User: A methionine on a loop sits at the heart of this site on the mannitol-specific phosphotransferase enzyme IIA component of Bacillus subtilis.

The target is: MQVLAKENIKLNQTVSSKEEAIKLAGQTLIDNGYVTEDYISKMFEREETSSTFMGNFIAIPHGTEEAKSEVLHSGISIIQIPEGVEYGEGNTAKVVFGIAGKNNEHLDILSNIAIICSEEENIERLISAKSEEDLIAIFNEVN

The starting minibinder, 63 residues long, is: MSRLEELMEELRDEFGERSEFNASLIEQIAEMFEEVEDEGDEEAAERFAERLLERLRERLRRQ

How do they meet?

Model: All structures and binding outcomes here come from computation, not measurement. The binder's second helix lies across target Met54, Leu107, Leu110 and Ala114, while its third helix covers target Ile115.

User: Binder Phe21 rests against target Met54, Gly55, Asn56, Ile58 and Cys117. Would Phe21 to Arg be a step backward?

Model: No, a predicted step forward, and it becomes the parent sequence for further mutations. Arginine touches target Asn56 and Glu120 and hydrogen bonds to the backbones of Cys117 and Ser118. A long, positive side chain seems suited to this acidic edge.

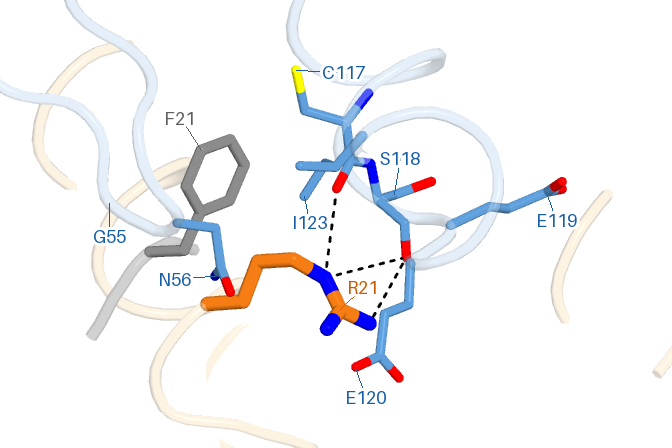
Binder Phe21 to Arg, with the old side chain gray, the new one orange, and target residues including Asn56, Cys117 and Glu120 blue. These views use one predicted model apiece and draw its polar contacts as dashes; the discussion ignores those that don't recur across predictions.

User: What is your verdict on Arg21 to Leu, which replaces that hydrogen bond donor: help, hindrance or neither?

Model: Probably a hindrance in the model, so Arg21 stays. Leucine lies against target Met54, Gly55, Asn56 and Cys117, but this packing may not repay the lost polar contacts.

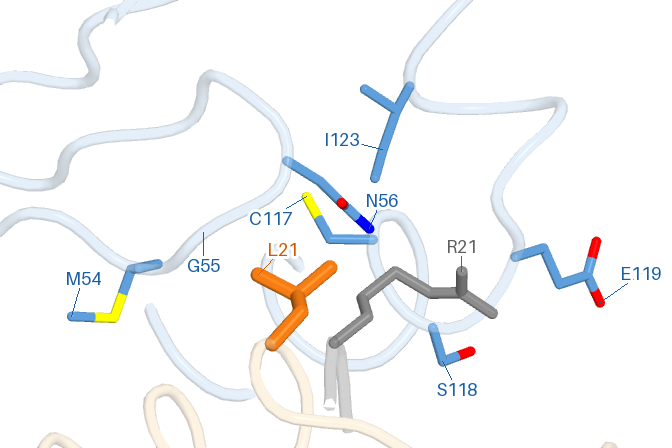
Binder Arg21 to Leu beside target Met54, Asn56 and Cys117.

User: How would Arg21 to Tyr, at the same spot beside target Glu120, change engagement?

Model: It weakens predicted engagement, and the parent sequence stands. Tyrosine keeps the backbone hydrogen bond to target Cys117 but misses Ser118 and Glu120, suggesting that arginine's reach and charge matter beyond that one bond.

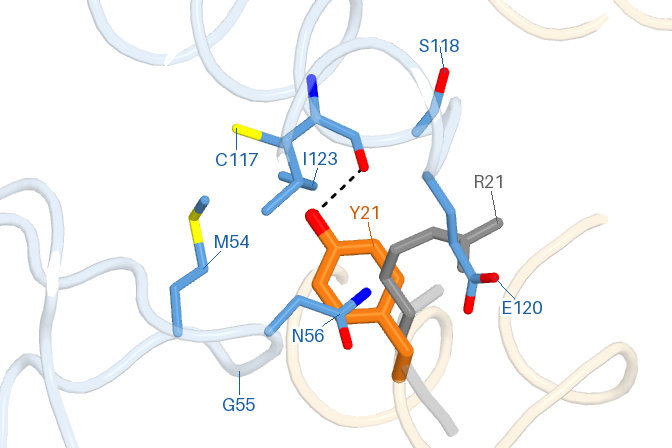
Binder Arg21 to Tyr near target Cys117, Ser118 and Glu120.

User: Binder Ser24 grazes target Met54 and Gly55. Binder Met32 contacts target His62, His106, Leu107 and Leu110, and binder Glu35 pairs with target Arg46 while close to Glu65. After Ser24 to Gln, Met32 to Val and Glu35 to Asp, how well does it bind?

Model: Far better, by prediction, and all three join the parent sequence. Gln24 meets target Gly55, Val32 keeps only target Leu110, and Asp35 just brushes target Arg46 and Glu65. Shortening the latter two binder side chains may ease crowding and repulsion, but no single mutation can take the credit.

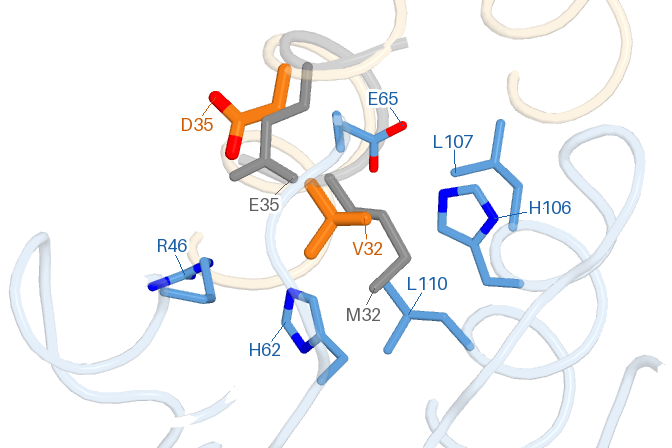
Binder Met32 to Val and Glu35 to Asp among target Arg46, His62, Glu65 and Leu110.

User: Binder Gln28 hydrogen bonds to the backbone of target Ser51 and touches Thr52, Phe53, Met54 and Ile60. Would Gln28 to Ala set the binder back?

Model: No, the prediction is more like standing still, and the mutation is not kept. Alanine touches only target Met54, so glutamine's extra contacts apparently bring little net benefit.

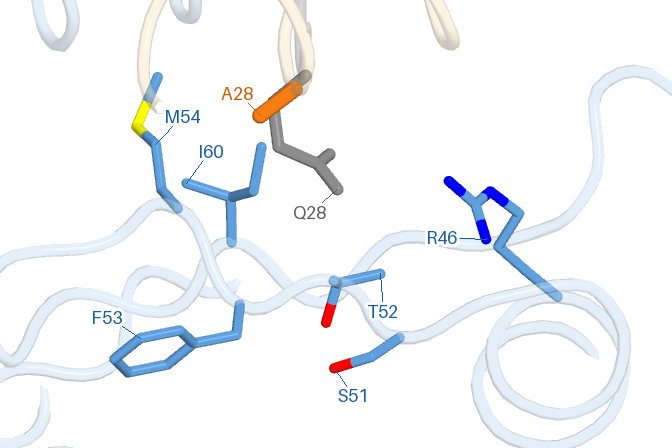
Binder Gln28 to Ala beside target Ser51, Met54 and Ile60.

User: Binder Glu39 lies against target Glu65, near Glu66. Is Glu39 to Ala a help, a hindrance or neither?

Model: A predicted help, and it is carried forward. Alanine still touches target Glu65, and binder Asp35 gains a salt bridge to target Arg46. Removing a negative charge beside two glutamates likely relieves repulsion.

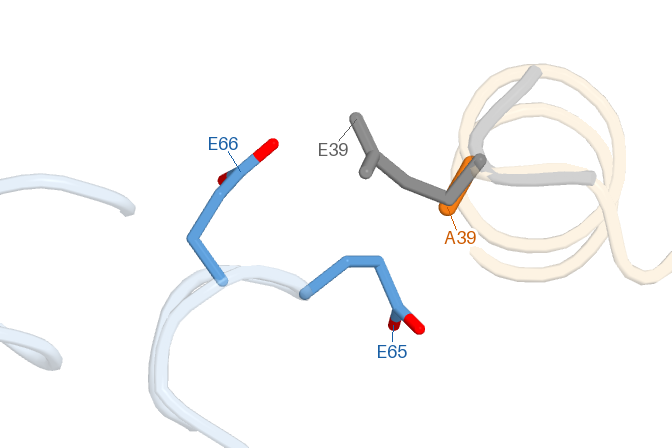
Binder Glu39 to Ala next to target Glu65 and Glu66.

User: Binder Met8 has no steady target contact, binder Ile29 touches target Leu110 and Ala114, and binder Phe48 meets target Asn104, Leu107 and Asp108. How would Met8 to Ala, Ile29 to Val and Phe48 to Arg change engagement?

Model: They greatly weaken modelled engagement, so the parent sequence is unchanged. Arg48 forms a salt bridge with target Asp108, but Val29 hardly reaches its neighbours, and binder Arg21 loses target Ser118 and Glu120. Trimming Met8 might loosen the binder's own fold, though this step cannot separate the causes.

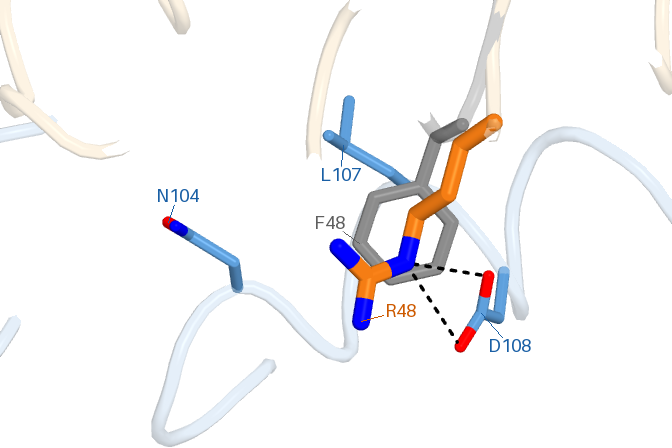
Binder Phe48 to Arg with target Asn104, Leu107 and Asp108.

User: Binder Ile29 sits on target Leu110 and Ala114, binder Ala39 on target Glu65, and binder Ala44 on target Asn104. After Ile29 to Leu, Ala39 to Lys and Ala44 to Tyr, how well does it bind?

Model: It is expected to bind far less well, and none is kept. The model finds no reliable placement for the binder, so contacts cannot explain the loss. Crowding by the larger side chains is one possibility.

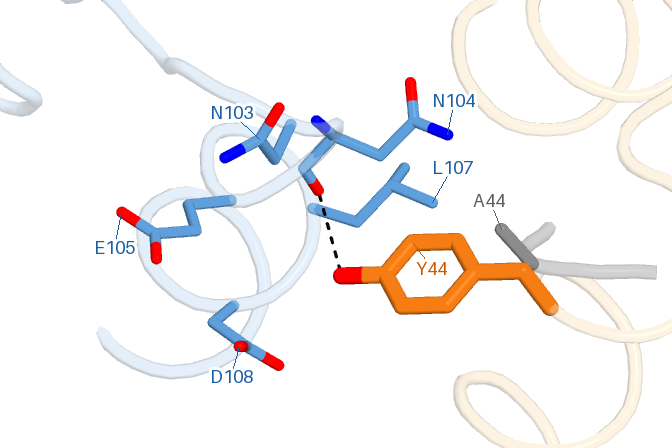
Binder Ala44 to Tyr near target Asn103, Asn104 and Leu107.

User: Binder Leu25 touches target Met54, Cys117 and Ser118. Binder Glu31 bonds with target Arg46 and Ser50, and binder Asp41 with target Lys68 and Asn104. Would Leu25 to Met, Glu31 to Asn and Asp41 to Glu be a step backward?

Model: No, predicted binding stays about level, and the parent sequence remains. Met25 adds target Ala114, Glu41 keeps the bridge to target Lys68, and Asn31 loses the one to target Arg46. Gains and losses may cancel.

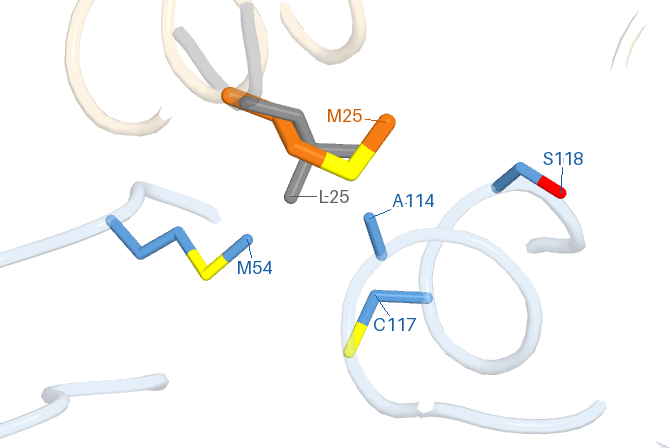
Binder Leu25 to Met among target Met54, Ala114, Cys117 and Ser118.

User: Binder Gln28 now touches target Thr52, Met54 and Ile60. Binder Ile29 still meets target Leu110 and Ala114, and binder Phe48 target Asn104, Leu107 and Asp108. What is your verdict on Gln28 to Ala, Ile29 to Val and Phe48 to Arg?

Model: A slight help, as computed, and all three enter the parent sequence. Ala28 touches target Met54 and Val29 target Leu110. Arg48 adds a salt bridge to target Asp108 and a hydrogen bond to the backbone of Asn103. Two of these mutations also appear in the unfavorable step containing Met8 to Ala, which casts suspicion on that change, although Ala28 may instead help accommodate them.

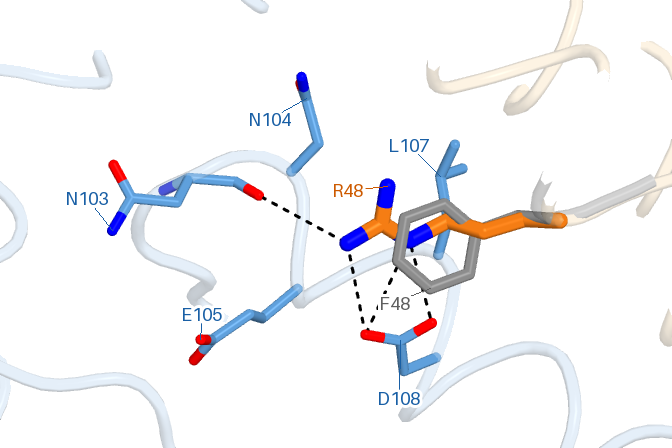
Binder Phe48 to Arg beside target Asn103, Asn104 and Asp108.

User: Binder Ala44 now only skims target Asn104. How would Ala44 to Val change engagement?

Model: It leaves predicted engagement about unchanged, so Ala44 stays. Valine settles against target Asn104, but binder Arg48 loses target Asn103 and Asn104, perhaps an even trade.

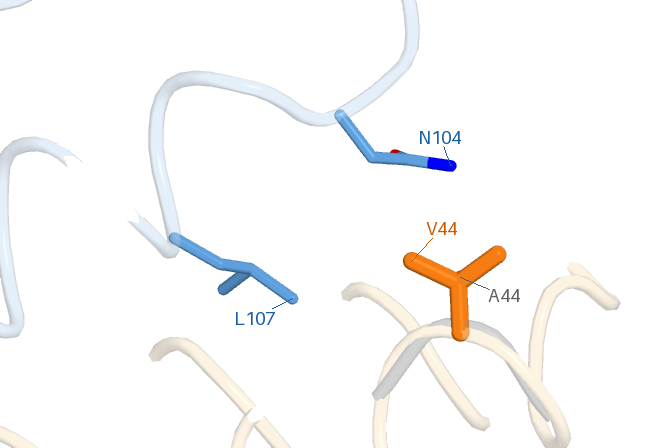
Binder Ala44 to Val near target Asn104 and Leu107.

User: Binder Val29 rests on target Leu110. After Val29 to Trp, how well does it bind?

Model: Far less well, the model predicts, and Val29 is retained. No dependable bound arrangement emerges. Tryptophan is plausibly too bulky for the space between the helices.

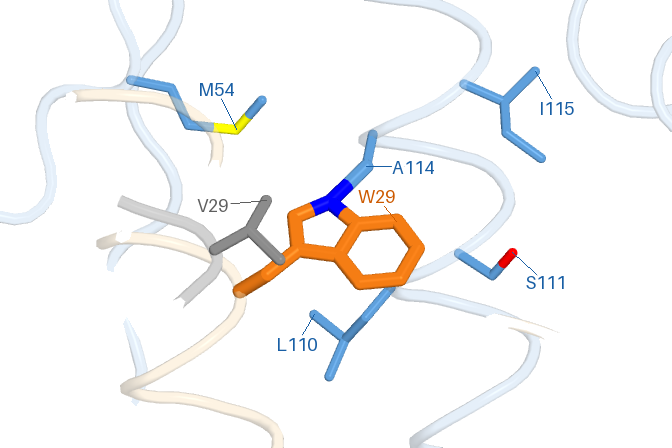
Binder Val29 to Trp with target Met54, Leu110 and Ala114.

User: Binder Arg59 lies along target Ile115 and forms a salt bridge with Glu119. Would Arg59 to Leu be a step backward?

Model: Yes, predicted binding worsens sharply, so Arg59 stays. The complex is too uncertain to show new contacts, but leucine cannot pair with target Glu119, which suggests that this bridge helps anchor the binder.

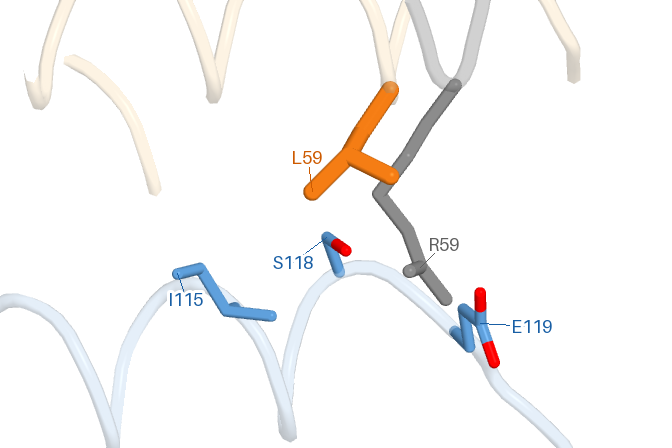
Binder Arg59 to Leu near target Ile115 and Glu119, with the old binder overlaid on the new pose.

User: Binder Arg21 touches target Asn56 and now pairs with Glu120. Binder Val29 meets target Leu110, and binder Glu31 bonds with target Arg46 and Ser50. Are Arg21 to Asp, Val29 to Leu and Glu31 to Arg a help, a hindrance or neither?

Model: A large predicted hindrance, and none is adopted. Asp21 hydrogen bonds to the backbone of target Asn56 but loses Glu120, and Leu29 shifts to target Ala114. Arg31 hydrogen bonds to target Ser50 and Ser51 but puts positive charge beside Arg46. The charge reversals are likely culprits, though neither is tested alone.

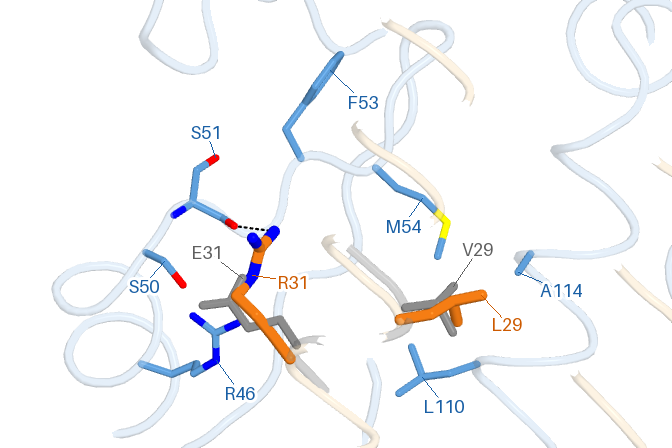
Binder Glu31 to Arg and Val29 to Leu among target Arg46, Ser50, Leu110 and Ala114.

User: Which design comes out best overall?

Model: The parent sequence carrying Arg21, Gln24, Ala28, Val29, Val32, Asp35, Ala39 and Arg48, which is predicted to bind far better than the start.

Its sequence is: MSRLEELMEELRDEFGERSERNAQLIEAVAEVFEDVEDAGDEEAAERRAERLLERLRERLRRQ

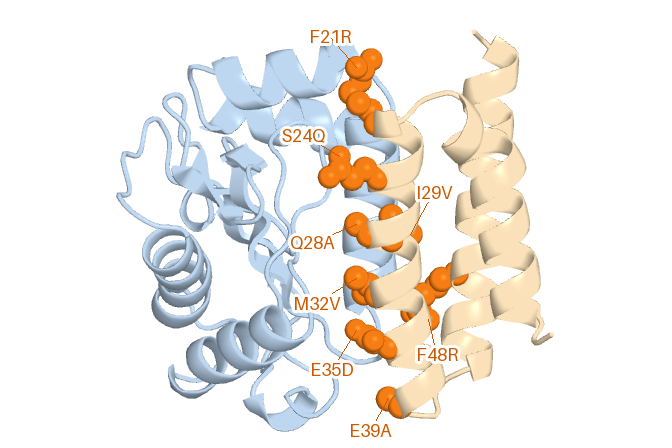
The whole final complex, with the target pale blue, the binder pale orange, and side chains that differ from the start as orange spheres.

User: What does this target want from a binder?

Model: The predictions favor a compact hydrophobic center. Binder Leu25, Ala28, Val29, Val32, Phe33 and Val36 cover target Met54, Leu107, Leu110 and Ala114, while binder Leu52 and Leu56 cover target Ile115.

Around it, they favor complementary charges. The clearest cases are binder Arg21 by target Glu120 and binder Arg59 by target Glu119, along with a small neutral residue at binder position 39. Less directly supported are binder Arg48 facing target Asp108, acids at binder positions 31 and 35 facing target Arg46, and an acid at 41 facing target Lys68.

On the binder, they argue against tryptophan at 29, aromatic residues and probably leucine at 21, leucine at 59, and charges placed beside like charges on the target. More tentatively, they favor keeping binder Met8, even though it makes no steady contact with the target.